# Fitting a helical minibinder to the strands and loops of a PemK/MazF toxin

How does a small helical protein grip a surface where greasy and charged groups sit side by side? This site on a type II toxin-antitoxin system PemK/MazF family toxin, from an unclassified Sphingomonas, mixes proline, leucine and tyrosine with basic side chains and exposed backbone. A binder has to cover the nonpolar parts without stranding polar groups that give up their water.

The target sequence: MPLPYHPKPGTIVFCDYSTGFRPPEMIKRRLAVTISPKLKRRNDLVTVVPLSTTAPVPTESWHVEMPEDIPEPWGPGPRWAKCDMVATVGYARLNLPHSKHPVTGARRYHQIEIDPAQVDRLRRAVAAAIGLVIEA

The starting binder, 91 residues long: NDAEESLKKLRAIAKQIKEQARAEGLPLTVFEEAIEYLESQYEEDGAALSDREILEELLQVFKIFANQADEEDSKQLKAHIKIIERLLAAV

In silico complex, binder last:
Amino acid sequence: MPLPYHPKPGTIVFCDYSTGFRPPEMIKRRLAVTISPKLKRRNDLVTVVPLSTTAPVPTESWHVEMPEDIPEPWGPGPRWAKCDMVATVGYARLNLPHSKHPVTGARRYHQIEIDPAQVDRLRRAVAAAIGLVIEA
Amino acid sequence: NDAEESLKKLRAIAKQIKEQARAEGLPLTVFEEAIEYLESQYEEDGAALSDREILEELLQVFKIFANQADEEDSKQLKAHIKIIERLLAAV
Repeated sequence: MPLPYHPKPGTIVFCDYSTGFRPPEMIKRRLAVTISPKLKRRNDLVTVVPLSTTAPVPTESWHVEMPEDIPEPWGPGPRWAKCDMVATVGYARLNLPHSKHPVTGARRYHQIEIDPAQVDRLRRAVAAAIGLVIEA
Repeated sequence: NDAEESLKKLRAIAKQIKEQARAEGLPLTVFEEAIEYLESQYEEDGAALSDREILEELLQVFKIFANQADEEDSKQLKAHIKIIERLLAAV
């Protein structure tokens, strides 16, 4: 079932790329960052960029290194937003990041958000990926 | 099975919250979608949960939704949170 709201920009969600996407597009379930606001008369789609643990080599203007403090189960360590893989997806592809208690099965959901300055960096990296030059 | 039992409990608790929200004149649009989202989690990967555990999950999830939604949806969710808190206190 879809998320019941438009996640504010900078929200980290799980995004399911496994259906309808084809290599070299993203095809796995991945953490992703929402970067689009809720648009007038468009209340069922959001634009996301995927997060990867694989450092880009070389680093390009469409790559952004993310904070290391993404909580369990994903643990600390650098992540990279690969903004050239930007996609607009339906809320049905999105899920809150969560884990299960190994004994009881109770779900623990994670609220993970990045600050507005980082959202701006992701948006600028998307602009670079589509050939748009934005003044600083 | 455990998934079916917990889903029945979730639906019963959701019905209680809905009835109280209606008595208070609160909107239910976002609430109903939030319950549908949670039902899908239980259907995918259910476990035998108590009423207390289900209410704790509802509270956790609704708080996250309220923090991540726009102001209008967040206001609705915060009103539902107050109902969930009252029910949890009674368990």

All structures and binding effects here are computed, not measured. Each design mutates the template, meaning the best binder so far, and is compared with it. Mutations always refer to the binder.

## The basic strands and the N-terminal region

The first design is p.Asp45Trp. Asp45, in the loop after binder helix 2, forms a salt bridge with target Lys100 and backbone hydrogen bonds to Lys100 and Arg107. Predicted affinity decreases. Tryptophan lies against both basic residues but makes none of those bonds, suggesting that bulk is a poor substitute for charge pairing here.

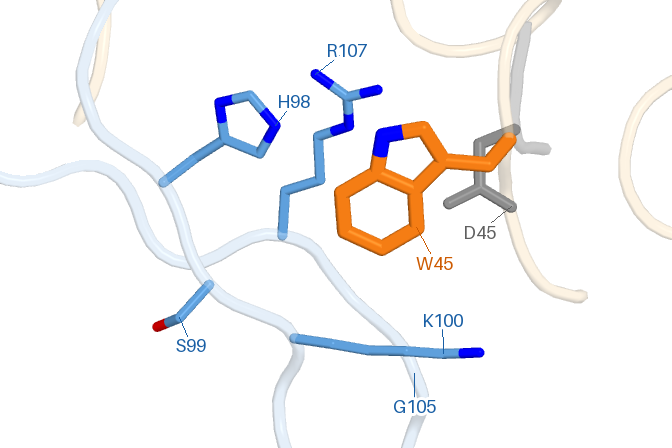
The p.Asp45Trp site, with the old side chain in gray, the new one in orange and target residues, including Lys100 and Arg107, in blue. Here and below, any dashes link polar atoms that lie close in one sampled model; the discussion ignores those that don't recur across predictions.

In helix 3, p.Gln60Leu replaces a glutamine that hydrogen bonds to the backbone of target Arg107 and Tyr109 and rests on Arg108 and Tyr109. The design underperforms in silico. Leucine keeps only the Tyr109 contact, probably because it has nothing to offer the strand's polar backbone.

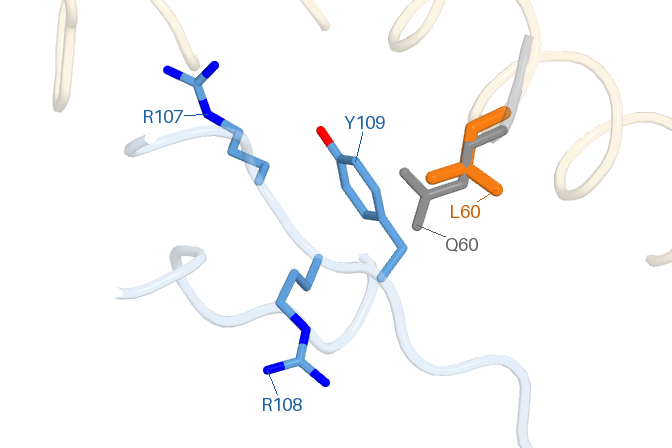
Position 60 in p.Gln60Leu, beside target Arg107, Arg108 and Tyr109.

Next is p.Gln68Val, at the end of helix 3. Gln68 hydrogen bonds to target Tyr5 and Glu113, packs against Tyr5 and Thr11, and pairs its backbone with that of Lys8. The mutation is predicted to weaken binding. Valine touches Tyr5 and Lys8 without any of those hydrogen bonds, so the position seems to want a polar group.

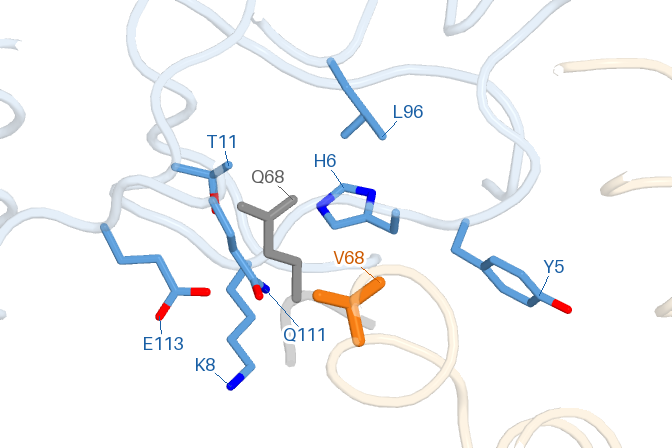
A view of p.Gln68Val among target Tyr5, Lys8, Thr11 and Glu113.

The combination p.Tyr37Arg + p.Ile64Glu + p.Asp70His spans the interface. Tyr37, in helix 2, covers target Leu3, Pro4 and Asn95 and hydrogen bonds to Asn95 and the Leu96 backbone. Ile64, in helix 3, contacts target Leu96, Tyr109 and Gln111, while the binder's loop residue Asp70 pairs with target Lys38. Predicted affinity falls sharply, and no reliable bound arrangement emerges. Putting charges on nonpolar surface and removing a salt bridge could both contribute.

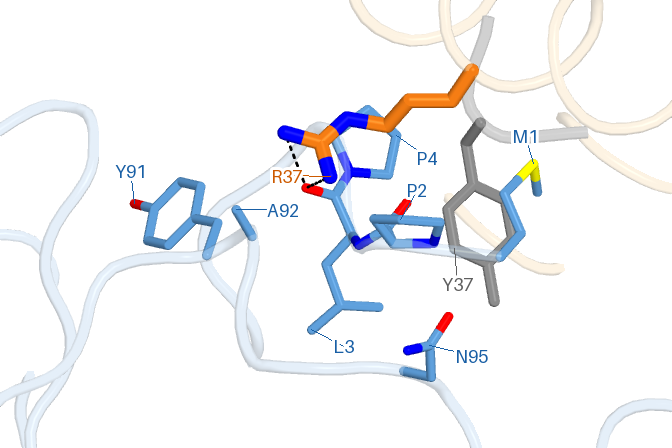
The p.Tyr37Arg mutation near target Leu3, Pro4 and Asn95.

With p.Glu57Ala + p.Ile64Val, helix 3 side chains get shorter. Glu57 forms a salt bridge with target Arg107 and a hydrogen bond to Tyr109, and Ile64 sits across Tyr109 from it. This design underperforms badly in silico. Alanine has no lasting target contact, and valine only grazes Leu96, Tyr109 and Gln111. Both appear to fall short of their partners, though their shares of the loss are unknown.

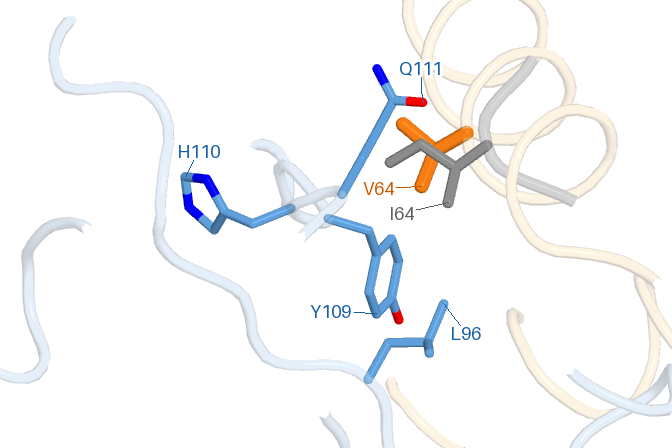
The p.Ile64Val mutation facing target Leu96, Tyr109 and Gln111.

Design p.Gln68Ala trims away the amide that links target Tyr5 and Glu113. Predicted affinity decreases. Alanine touches only Tyr5, and neighboring binder Asn67 loses its backbone bond to target Lys8. As with valine, missing hydrogen bonds are the likely cost.

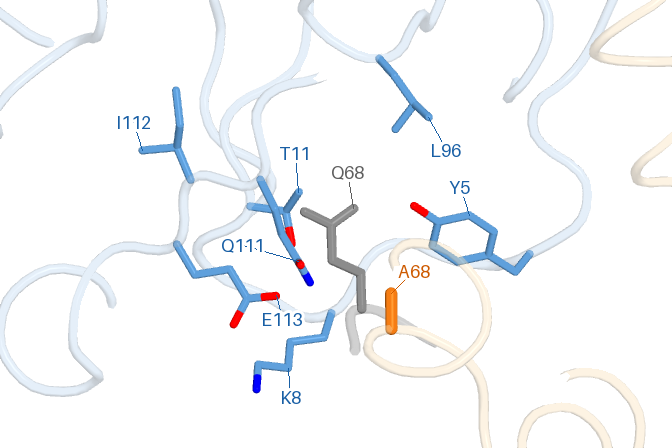
Target Tyr5, Lys8, Thr11 and Glu113 around p.Gln68Ala.

## Around target Pro4 and Tyr5

In p.Ala34Ile + p.Ala47Val + p.Phe65Tyr, each side chain grows. Ala34, in helix 2, brushes target Pro4, Ala47 in the following loop rests on target Gly105, and Phe65 in helix 3 meets target Pro4, Tyr5 and Leu96. The set is predicted to weaken binding. The new residues keep the same partners, so their own contacts do not explain the result. Elsewhere, binder Asp45 loses its packing against target Lys100. The starting binder is still the template.

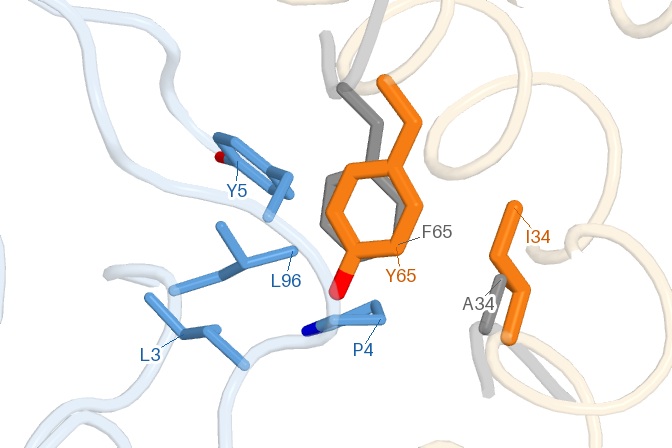
Mutations p.Phe65Tyr and p.Ala34Ile beside target Pro4, Tyr5 and Leu96.

Design p.Asp73Phe changes a helix 4 residue that only skims target Tyr5 and Lys38. It outperforms the template in silico and takes its place. Phenylalanine settles against Pro4 and Tyr5, and covering those rings plausibly adds nonpolar contact that aspartate could not supply.

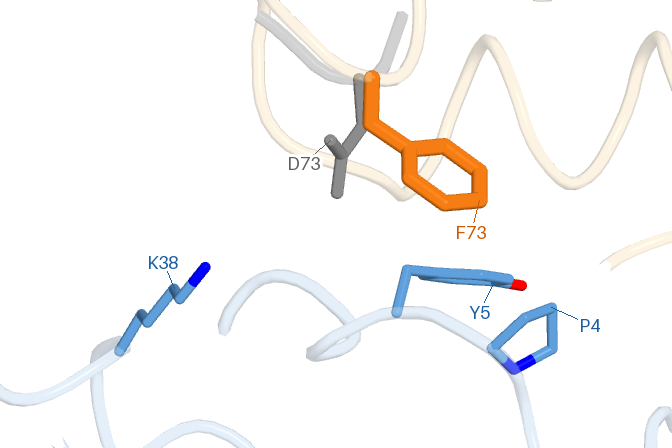
Position 73 in p.Asp73Phe, with target Pro4, Tyr5 and Lys38.

## Along helix 2 and the binder's loops

Next comes p.Tyr42Glu + p.Ala47Ser + p.Ala69Val. Binder Tyr42 leans on target Arg107, Ala47 on target Gly105, and Ala69, just beyond helix 3, on target Tyr5. Predicted affinity drops steeply, and the binder cannot be placed with confidence. Losing the ring beside Arg107 or crowding Tyr5 might matter, but there are no dependable contacts to judge by.

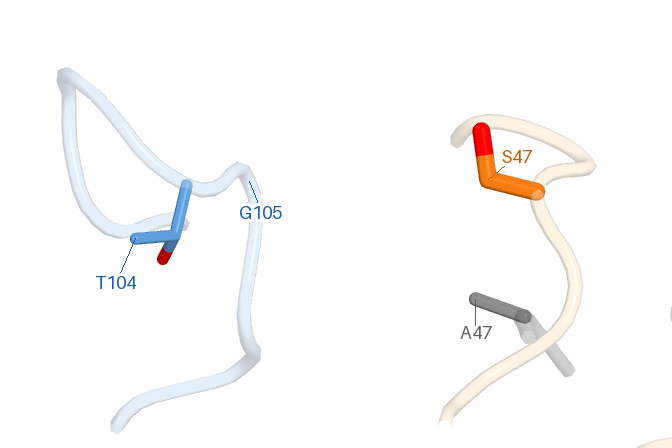
The p.Ala47Ser mutation next to target Thr104 and Gly105.

Mutation p.Glu36Leu swaps a helix 2 residue that lies against target Met1. Predicted affinity is essentially unchanged, and the template stays. Leucine hardly reaches Met1, so its greasy surface probably goes unused.

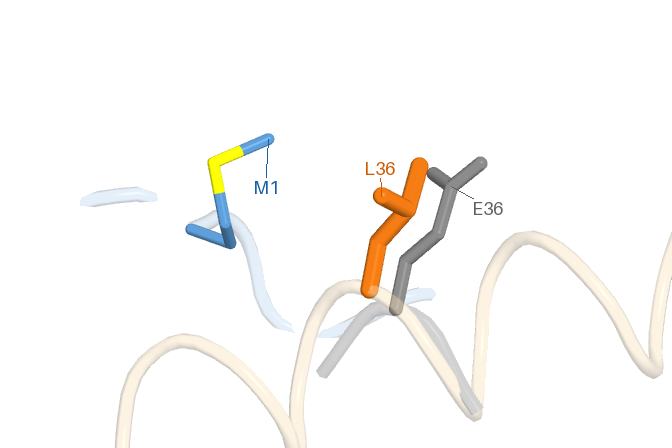
A close view of p.Glu36Leu and target Met1.

One helical turn along, p.Ser40Ile replaces another residue in contact with target Met1. The design performs about as well as the template in silico and is not kept. Isoleucine contacts Met1, while binder Glu36 loses that contact and Tyr37 slips off target Pro4. The target's terminus seems to offer little net reward for added hydrophobicity.

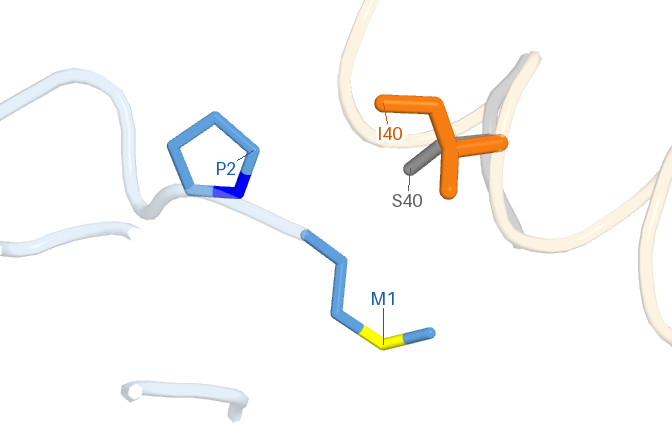
The p.Ser40Ile site with target Met1 and Pro2.

Design p.Glu33Lys + p.Gln41Leu + p.Asn67Ser involves helices 2 and 3. In this template Glu33 grazes target Pro4, and Gln41 hydrogen bonds to target Asn95 and, through its backbone, to Arg107. Asn67 bonds to target Lys8 and Gln111. Predicted affinity increases, and all three mutations carry forward. Leucine gives up the Asn95 bond but keeps the backbone bond and packs against Arg107 and Tyr109. Serine preserves the bonds to Lys8 and Gln111, and lysine remains peripheral. Leucine's packing is a plausible source of the gain, but it is not tested alone.

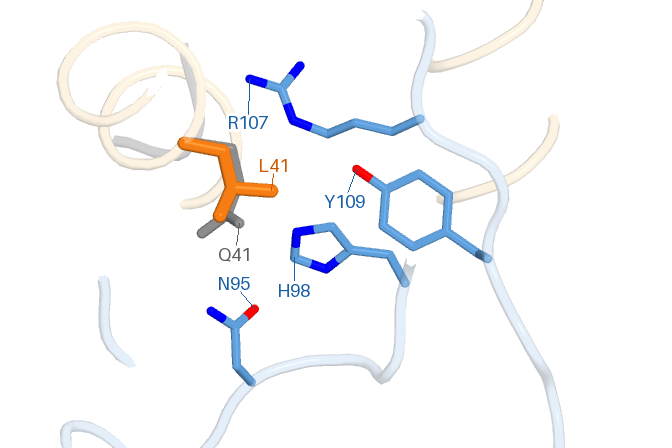
Target Asn95, His98, Arg107 and Tyr109 around p.Gln41Leu.

## The Leu96 patch and its polar borders

In p.Tyr37His + p.Ile64Tyr + p.Phe73Leu, the outgoing residues are Tyr37, packed and hydrogen bonded at target Asn95 and Leu96, Ile64 on target Leu96, Tyr109 and Gln111, and Phe73 on target Pro4 and Tyr5. The design is predicted to weaken binding greatly. Histidine bonds to the backbone of Met1 and Pro2 instead, Tyr64 misses Tyr109, and leucine scarcely meets Pro4 or Tyr5. Any of these shifts could be responsible.

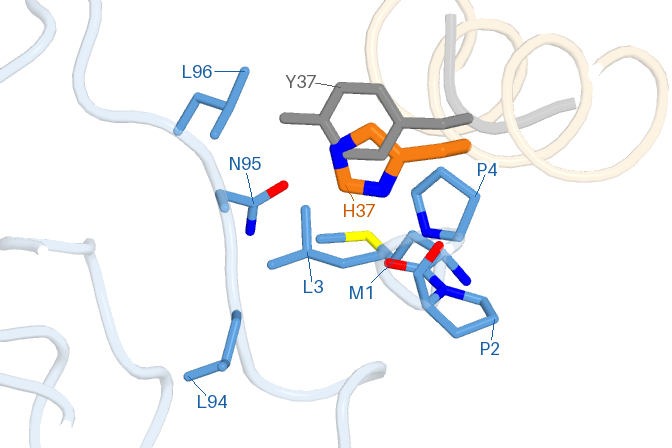
The p.Tyr37His mutation among target Met1, Pro2, Asn95 and Leu96.

With p.Gln68Asp, an acid replaces the glutamine bonded to target Tyr5, Lys8 and Glu113. Predicted affinity holds about level, and the template keeps glutamine. Aspartate hydrogen bonds to Tyr5, Thr11 and the Lys8 backbone, but sits near the like charge of Glu113. Those effects may cancel. Together with valine and alanine, this suggests that hydrogen bonding matters more here than a particular side chain.

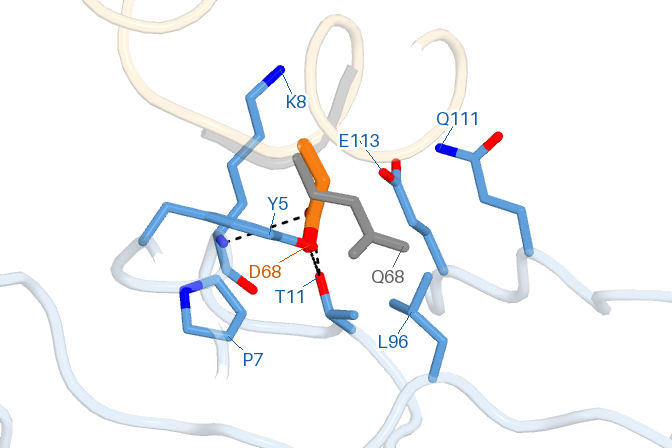
Position 68 in p.Gln68Asp, near target Tyr5, Lys8, Thr11 and Glu113.

Design p.Asp45Asn + p.Glu53Leu + p.Glu57Asp alters the binder's acidic residues. Asp45 and Glu57 pair with target Lys100 and Arg107 respectively, while Glu53 in helix 3 just brushes target Thr104. It underperforms in silico. Asparagine retains only a backbone bond to Lys100, the shorter Asp57 holds Tyr109 but not Arg107, and leucine grazes Ala106. The lost salt bridges are the likeliest explanation.

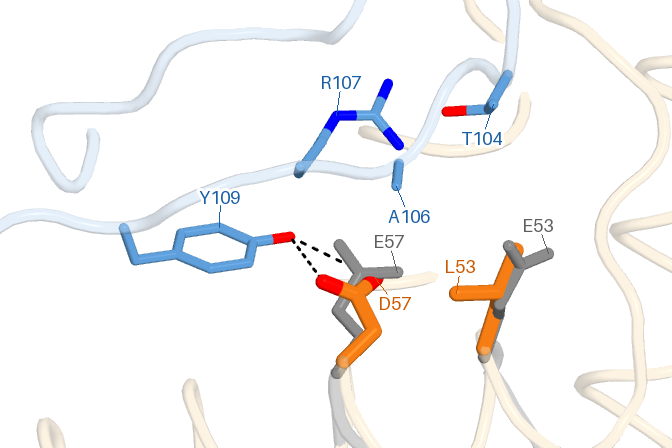
Mutations p.Glu57Asp and p.Glu53Leu opposite target Thr104, Ala106, Arg107 and Tyr109.

The pair p.Phe65Ser + p.Phe73Asp removes the binder rings that lie on target Pro4 and Tyr5, with Phe65 also reaching Leu96. It is predicted to strengthen binding and becomes the template. Serine touches only Tyr5, and the restored Asp73 skims Tyr5 and Lys38. Meanwhile binder Lys33 and Ala34 close onto target Pro4, and Leu41 trades target Tyr109 for His98. Less bulk may let helix 2 seat differently.

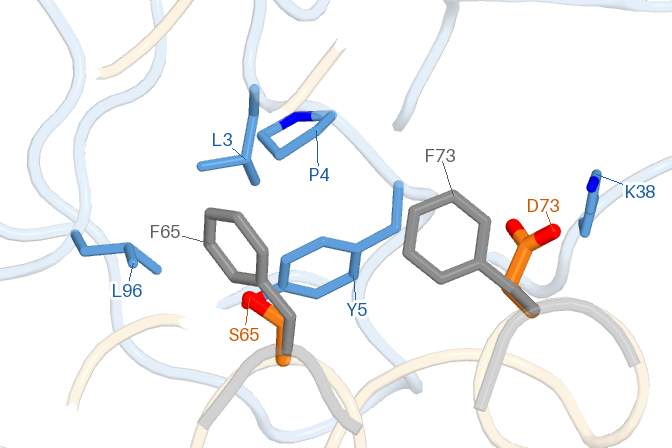
Mutations p.Phe65Ser and p.Phe73Asp with target Pro4, Tyr5, Lys38 and Leu96.

Design p.Ser65Phe puts the ring back in place of the serine touching target Tyr5, leaving Asp73 as it is. Predicted affinity decreases dramatically. Phenylalanine regains Pro4 and Leu96, but binder Tyr37 loses its packing on target Leu96, Leu41 leaves target His98, and Gln60 loses its bond to the target Arg107 backbone. This single mutation shows that serine is favored in this background, perhaps because the ring keeps other residues from their preferred positions.

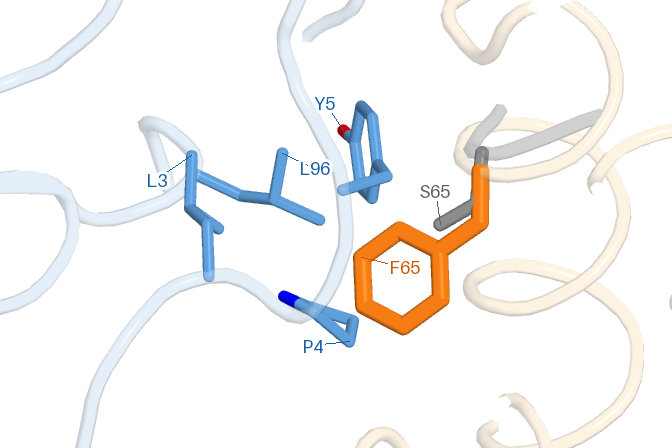
The p.Ser65Phe site beside target Pro4, Tyr5 and Leu96.

In p.Glu36Tyr + p.Tyr37Val, the starting residues are Glu36, against target Met1, and Tyr37, which spans target Leu3, Pro4, Asn95 and Leu96. The design heavily underperforms in silico. Tyr36 finds no stable partner, and valine touches only Met1 and Pro2. Since position 36 tolerated leucine, losing the reach and hydrogen bonds of Tyr37 is the more likely cause.

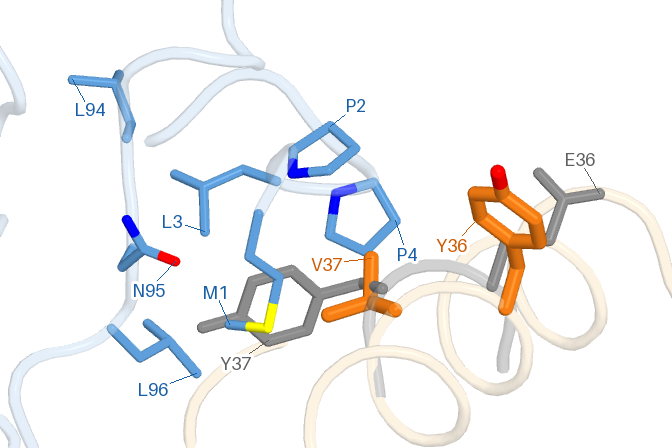
Mutations p.Tyr37Val and p.Glu36Tyr near target Met1, Pro2, Asn95 and Leu96.

## The whole interface

The best design overall carries p.Glu33Lys + p.Gln41Leu + p.Phe65Ser + p.Asn67Ser, with position 73 back at its original aspartate. It far outperforms the starting binder in silico, and its interface is modelled with confidence.

Its sequence: NDAEESLKKLRAIAKQIKEQARAEGLPLTVFEKAIEYLESLYEEDGAALSDREILEELLQVFKISASQADEEDSKQLKAHIKIIERLLAAV

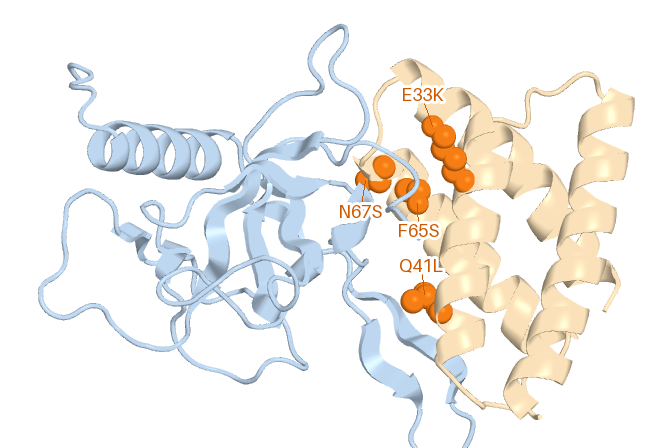
The final complex, with the target in pale blue, the binder in pale orange and side chains that differ from the start as orange spheres.

Along the target's basic strands, the predictions favor acids that reach their partners: binder Asp45 for Lys100 and Glu57 for Arg107. They also favor glutamine at binder position 60 to bond with the strand backbone, and a hydrogen bonding side chain, glutamine or aspartate, at 68 beside target Tyr5 and Thr11. Nonpolar replacements at 45, 60 and 68 all lower predicted affinity.

For packing, the predictions favor binder Tyr37, whose ring and hydroxyl suit target Pro4, Asn95 and Leu96, along with Leu41 against target His98 and Arg107, and Ile64 against target Tyr109 and Gln111. That evidence comes from combined mutations and is less direct. Binder position 65 does better with a small serine than with phenylalanine, and Phe73 is seen to help only with Phe65 present. Extra hydrophobicity near target Met1 brings no computed gain. Above all, the predictions argue against giving up a salt bridge or hydrogen bond network for bulk, or keeping a large ring that appears to unseat its neighbors.